How does a protein take hold of a surface where greasy side chains sit right beside charged ones? That was the problem posed by this site on a bacterial polymerase beta nucleotidyltransferase domain-containing protein. A helix displayed valine, leucine and methionine next to glutamate and lysine, and a nearby strand offered backbone hydrogen bonds among aspartates. Covering such a surface strips water from both kinds of group, which is generally favorable for hydrocarbon and costly for an unpaired charge.

The target had this sequence: MFDTSILDEAIRARRQRLAAEQAELFDCVRRTLLELRESLGIEAAYIVGSLRSPDSWRESSDIDVAVGGCSPVVLELMKKLEDATGRVVDVIDLDRHPSPQSFTQSGVKVYG

The binder, a nanobody of 120 residues, started as this: QLQLVESGGGLVQAGGSMRLSCAASGTFNIDYMGWHRQAPGKQRELVARIFEDTPHYDDSVKGRFTISRDNTKNTVYLQMNSLKVEDTAVYYCAALVLDPAYARYKRRYWGQGTQVTVSS

The predicted pose of the binder on its target:
Amino acid sequence: MFDTSILDEAIRARRQRLAAEQAELFDCVRRTLLELRESLGIEAAYIVGSLRSPDSWRESSDIDVAVGGCSPVVLELMKKLEDATGRVVDVIDLDRHPSPQSFTQSGVKVYG
Amino acid sequence: QLQLVESGGGLVQAGGSMRLSCAASGTFNIDYMGWHRQAPGKQRELVARIFEDTPHYDDSVKGRFTISRDNTKNTVYLQMNSLKVEDTAVYYCAALVLDPAYARYKRRYWGQGTQVTVSS
Repeated sequence: MFDTSILDEAIRARRQRLAAEQAELFDCVRRTLLELRESLGIEAAYIVGSLRSPDSWRESSDIDVAVGGCSPVVLELMKKLEDATGRVVDVIDLDRHPSPQSFTQSGVKVYG
Repeated sequence: QLQLVESGGGLVQAGGSMRLSCAASGTFNIDYMGWHRQAPGKQRELVARIFEDTPHYDDSVKGRFTISRDNTKNTVYLQMNSLKVEDTAVYYCAALVLDPAYARYKRRYWGQGTQVTVSS
């Protein structure tokens, strides 16, 4: 019978590193979105997708945000978030989405 | 798959002019097209972009550079006048495609880059 204690420790260590990374990135995205409220005139912002929880965050995860009042400034918004986090950022445009409630109900509201 | 092809770069004397072109292949609904540049040892930075018909410029190029778009060809142009040595960089075309079914911008599309070298 194999002893799995070393594997179990590795799994727990990975989850702890991912949770710390998720917390750091979550705060970075939240702060950046708050700054962009003033500079880009963004009206609403939600953190969605896997960044919402340390349990869903993985090494390869993209950052997902749902944003209102962003249509003319999406390029600038994506660049600012990518520069701050070093991650690929997907932007859902709440003003053009057919069912924005799916993000505003399940997402973590930053403002709006 | 969207592909962006830049053309028009090269060597030019300070004070001179150069025109860059970027053509997008395929049939895509492209909301944004624009230009970024990357000088040695620096991050890629926005130069100019056009959303629909409304241009926006970085302060460092206002009054010298003009972005324009031919929507019938999905082609964007950058006219660069009064070039300075500081404008030396690799210039990259950029585009954003909105997925209208999901109202999502998933990634920025980039061209291969074209070198612009301004000599004194």

Every statement about binding here came from a prediction of the interface, so structures and outcomes alike were computed rather than measured. Residues were numbered sequentially along each chain, without an antibody numbering scheme.

In the starting model, the binder's CDR3 paired with the target's strand, while residues from all three CDRs and the framework gathered around the helix and the loop leading into it. Each variant was compared with the baseline, meaning the best design up to that point.

We began in CDR3 with L98I. After this swap, the predicted affinity for the target was about the same. The leucine had rested against target R96, and the isoleucine could not be placed reliably, so its contacts were unknown. Moving the side chain's branch closer to the backbone seemed to matter little, and the baseline kept its leucine.

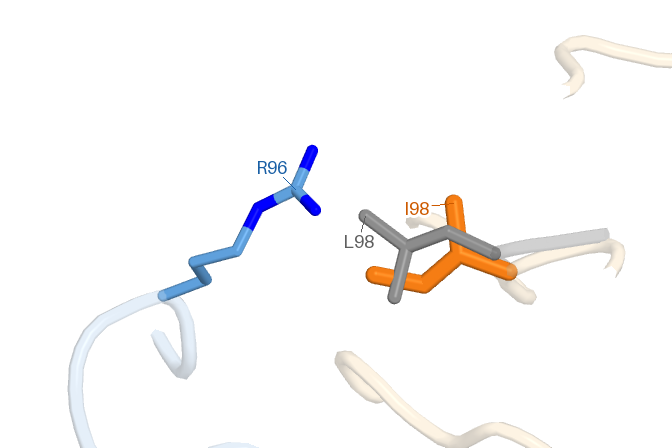
The binder's L98I swap is shown beside target R96, with the old side chain in gray, the new one in orange and the target in blue. Each close-up shows one of several predicted models, with close polar atoms joined by dashes; the text counts only contacts that most of the models share.

Introducing R108L, toward the end of CDR3, was predicted to raise binding. The arginine had lain against L75 and M78 of the target helix and formed a salt bridge with target E82. Leucine gave up that bridge and settled against target L75 and K79. An exposed salt bridge often earns little, because water already satisfies both charges, so a hydrocarbon side chain plausibly suited this patch better. R108L joined the baseline.

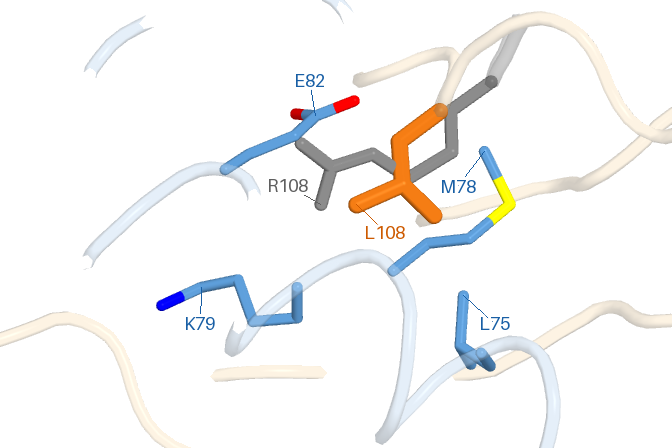
Binder swap R108L is shown with target L75, M78, K79 and E82.

The complex between the target and the R49M variant was predicted to hold together far less tightly than the baseline complex. In CDR2, the arginine had formed a salt bridge with target E76, hydrogen-bonded to the backbone of target P72 and touched target L75. The methionine's position was uncertain, but its side chain could supply neither the charge nor the hydrogen-bond donors. That probably accounted for the loss, and R49 stayed.

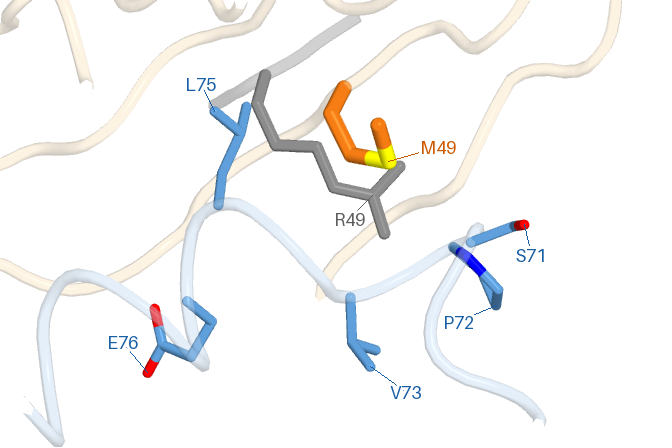
Binder swap R49M is shown with target S71, P72, V73, L75 and E76.

A103G, in CDR3, probably made no difference to binding, going by the prediction. Alanine had touched target R96 and H97 while its backbone hydrogen-bonded to that of target D93. Glycine kept the hydrogen bond and lost the packing, which suggested that the methyl group contributed little. The baseline was unchanged.

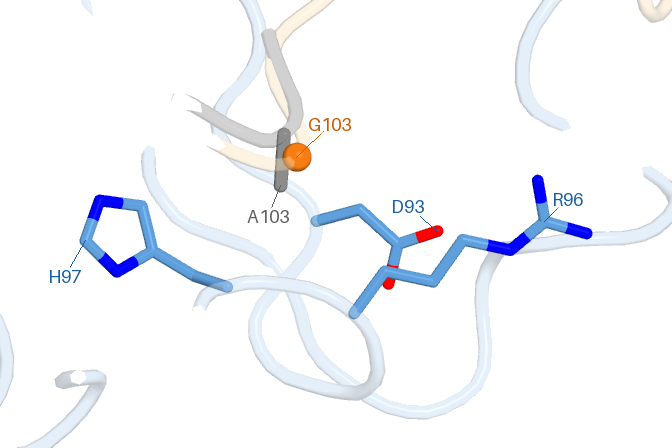
Binder swap A103G is shown with target D93, R96 and H97.

In silico, the R107W variant's affinity declined steeply relative to the baseline. This CDR3 arginine had only grazed target M78, and the model gave no dependable placement for tryptophan, so the contacts did not explain the drop. The bulky ring or the missing charge may have disturbed the loop's shape. The arginine was retained.

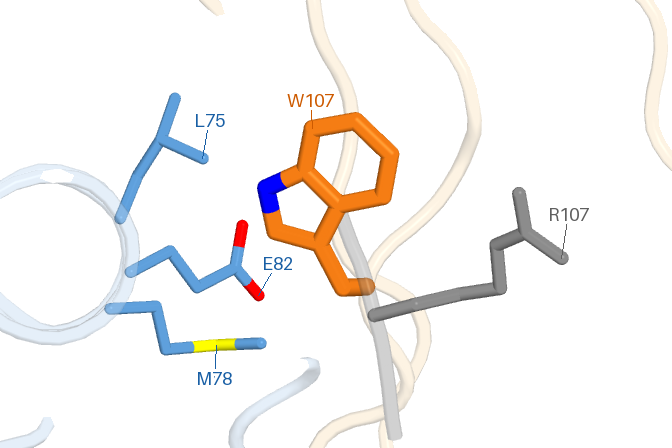
Binder swap R107W is shown with target L75, M78 and E82.

After F51Y, in CDR2, the computed affinity was essentially unchanged. Phenylalanine had lain against S71 and P72 in the target loop before the helix, and tyrosine did likewise. Aromatic rings generally sit well on proline, and the added hydroxyl found no new partner on the target. The baseline kept F51.

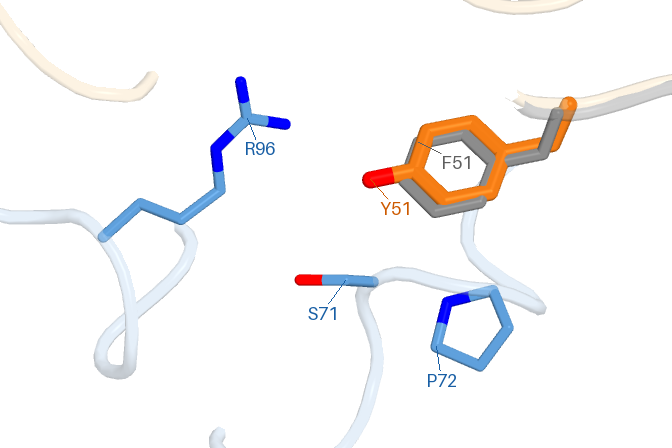
Binder swap F51Y is shown with target S71, P72 and R96.

Introducing L98Y was expected to leave binding intact. Leucine made only glancing contact with target R96 in this baseline, and tyrosine leaned on it more fully. Elsewhere, binder F51 lost contact with target P72, and binder A103 lost both its backbone hydrogen bond to target D93 and its contact with target R96. These changes may have cancelled, or each may have been small. The swap was not carried forward.

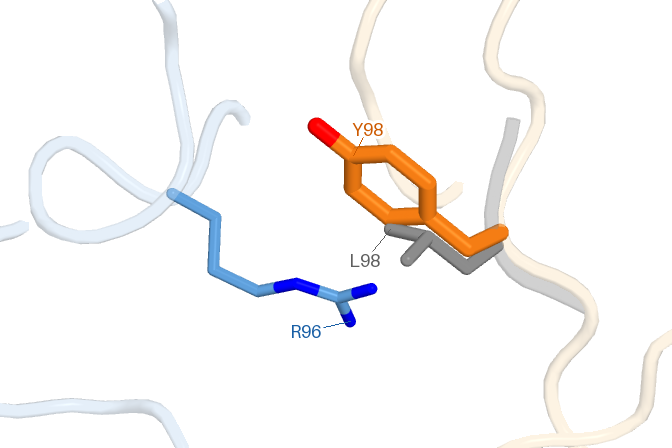
Binder swap L98Y is shown with target R96.

R104F, in CDR3, probably impaired binding, according to the model. Arginine had formed salt bridges with target D64 and D90 and lain along D90 and I92, whereas phenylalanine merely brushed target V91 and I92. Binder Y105 also lost contact with target M78, and binder A103 lost its links to target D93 and R96. Those same A103 losses had been tolerated with L98Y, so the likelier cause was the removal of a positive charge from beside two aspartates. R104 stayed.

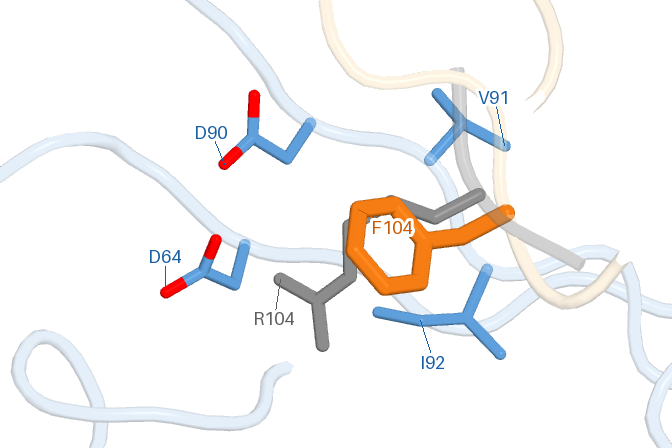
Binder swap R104F is shown with target D64, D90, V91 and I92.

The L108K variant formed a complex that was predicted to be less tight than the baseline's. Lysine behaved much as the original arginine had, touching target L75 and M78 and bridging to target E82, while leucine's contact with target K79 disappeared. Binder R44, R49 and Y105 also lost their packing against target K79, L75 and M78, respectively. Both positive residues had now reached E82 and ranked below leucine, suggesting that nonpolar packing here was worth more than the bridge. Leucine remained.

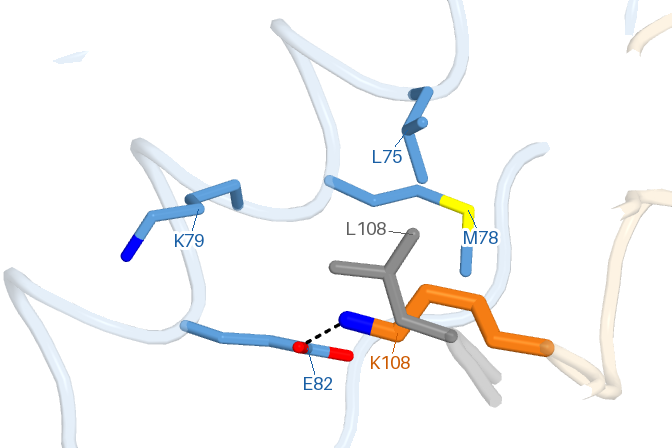
Binder swap L108K is shown with target L75, M78, K79 and E82.

In silico, the A103W variant's affinity was on par with the baseline. Tryptophan lay against target H97 and P98, but lacked alanine's contact with target R96 and its backbone hydrogen bond to target D93. There was apparently room for a large ring beside this target loop, though no net reward for it. Alanine was kept.

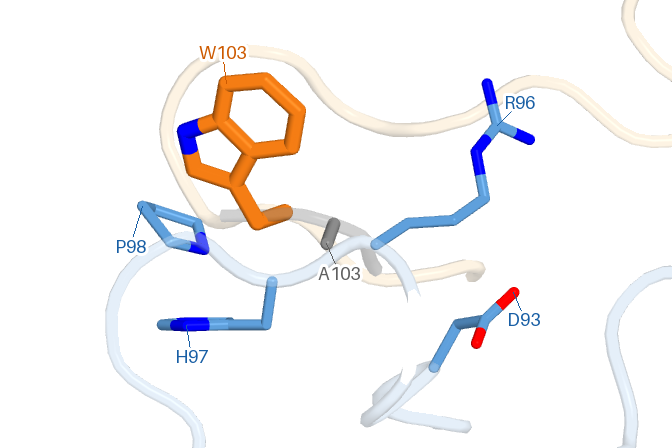
Binder swap A103W is shown with target D93, R96, H97 and P98.

After L96A, near the start of the binder's CDR3, the predicted affinity was higher. Leucine had pressed on target V74, L75 and M78, and alanine only just reached them. Around target L75 the partners shifted, with binder Y32 gaining contact while binder H36 and R49 lost it. The contacts alone did not explain why less hydrocarbon should help on a greasy patch. One possibility was that leucine had crowded the helix, and trimming it let the surfaces settle together. L96A joined R108L in the baseline.

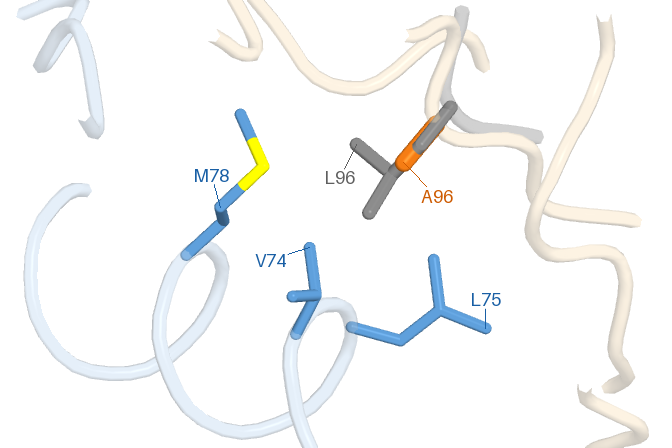
Binder swap L96A is shown with target V74, L75 and M78.

Introducing A103G into this new baseline was predicted to leave binding where it was. Glycine preserved the backbone hydrogen bond with target D93 and gave up alanine's contact with target H97, while binder Y102 gained a backbone hydrogen bond to that histidine. Once again the methyl group appeared dispensable, and the baseline stood.

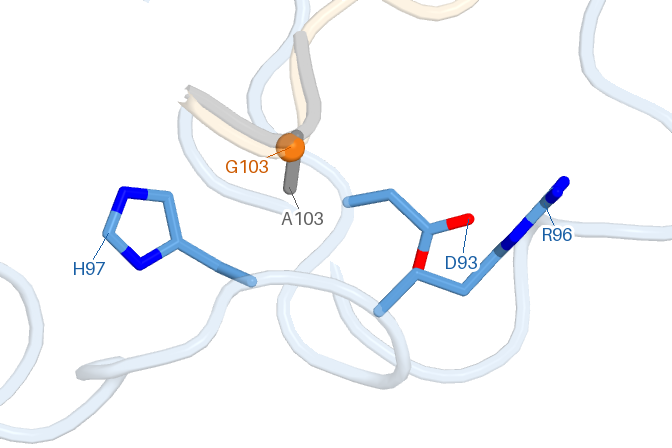
Binder swap A103G is shown with target D93, R96 and H97.

The modelled complex with the A103V variant was about as tight as that of the baseline. Valine kept the contact with target H97 but lost the backbone hydrogen bond to target D93. At target D90, binder R104 lost its salt bridge while binder K106 gained packing. With glycine, valine and tryptophan all matching alanine, position 103 seemed largely indifferent to size. It remained alanine.

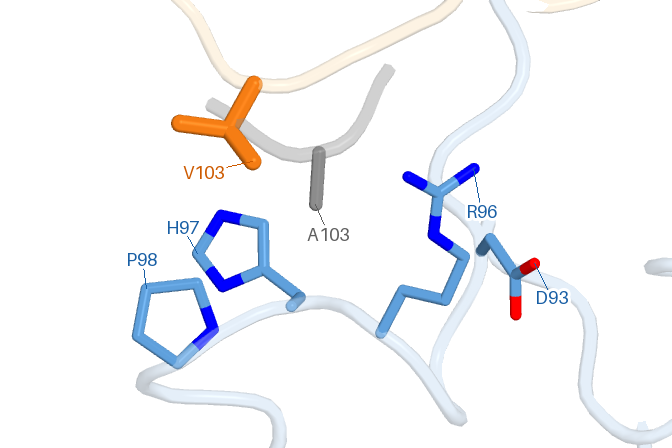
Binder swap A103V is shown with target D93, R96, H97 and P98.

R49S probably weakened binding, by the computed comparison. Serine touched target L75, but arginine's salt bridge and packing with target E76 were gone, as was its hydrogen bond to the backbone of target P72. Binder Y32 also lost contact with P72, while binder K106 gained packing on target D90. Neither a long nonpolar residue nor a short polar one had replaced R49, which pointed to a need for reach, charge and hydrogen bonding together. Arginine stayed.

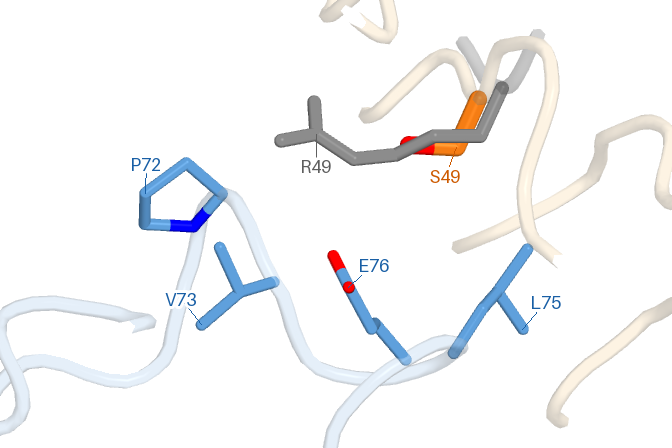
Binder swap R49S is shown with target P72, V73, L75 and E76.

In silico, the Y32V variant's affinity improved greatly over the baseline. In CDR1, tyrosine had spread across target S71, P72, V74 and L75 and hydrogen-bonded to the backbone of S71. Valine touched only V74 and L75 of that set. Elsewhere, binder A94 came into contact with target L75, and binder Y105 with target V91. A compact aliphatic side chain plausibly matched the helix better and let its neighbors close in, outweighing the lost hydrogen bond. Y32V entered the baseline.

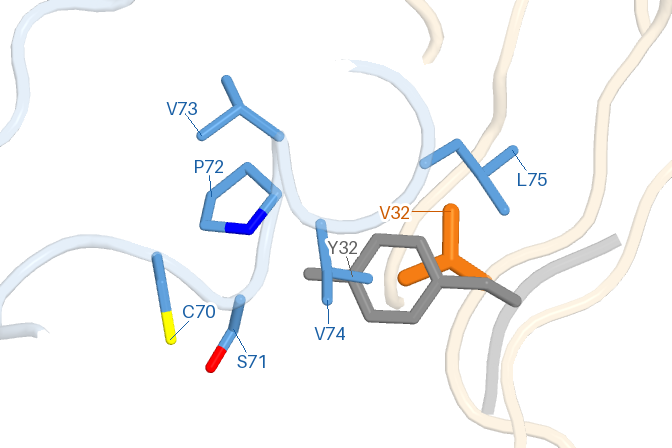
Binder swap Y32V is shown with target C70, S71, P72, V73, V74 and L75.

After L98F, the predicted affinity was about the same. Leucine had touched target R96, and phenylalanine reached both that residue and target D93, while binder Y105 gained a hydrogen bond to target S71. The added contacts brought no clear benefit, consistent with the tolerance this position had shown for isoleucine and tyrosine. Leucine was kept.

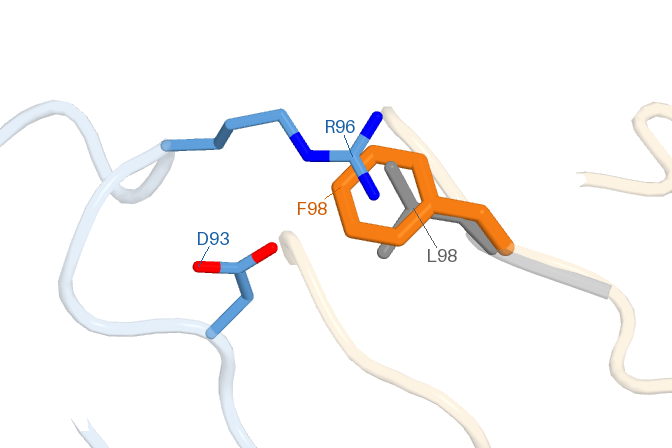
Binder swap L98F is shown with target D93 and R96.

The best design overall therefore carried Y32V, L96A and R108L. It was predicted to bind far better than the start, and its interface was modelled with confidence.

Its sequence was this: QLQLVESGGGLVQAGGSMRLSCAASGTFNIDVMGWHRQAPGKQRELVARIFEDTPHYDDSVKGRFTISRDNTKNTVYLQMNSLKVEDTAVYYCAAAVLDPAYARYKRLYWGQGTQVTVSS

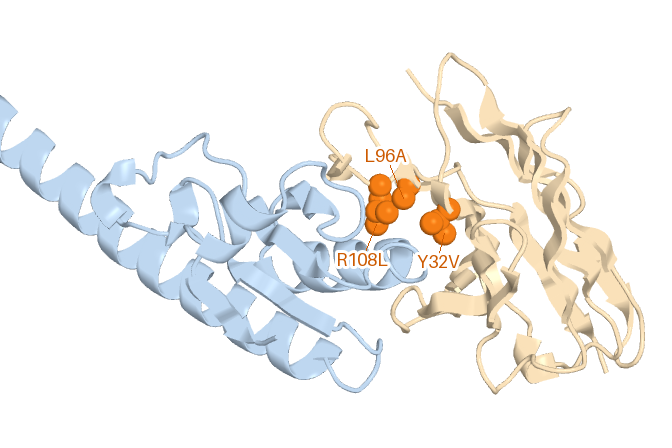
The whole final complex is shown with the target in pale blue, the binder in pale orange and the side chains that differ from the start as orange spheres.

So what did this target want from a binder? Over V74, L75 and M78 of the target helix, the predictions favored modestly sized nonpolar side chains: valine at binder position 32, alanine at 96 and leucine at 108. Beside that patch they favored arginine at binder position 49, facing target E76 and the P72 backbone, and at 104, facing the acidic surface around target D90. The final model also had binder Y105 pairing with the backbone of target V91 while touching the helix, and binder D31 and K106 bridging to target R96 and D90, respectively, though no swap tested those three.

Either phenylalanine or tyrosine served at binder position 51, and positions 98 and 103 accepted every replacement tried without clear gain. The predictions argued against removing the arginine at 49 or 104, placing tryptophan at 107, putting a positive charge at 108, or restoring the larger residues at 32 and 96. On the helix, they favored a compact nonpolar fit even when it cost a hydrogen bond or a salt bridge.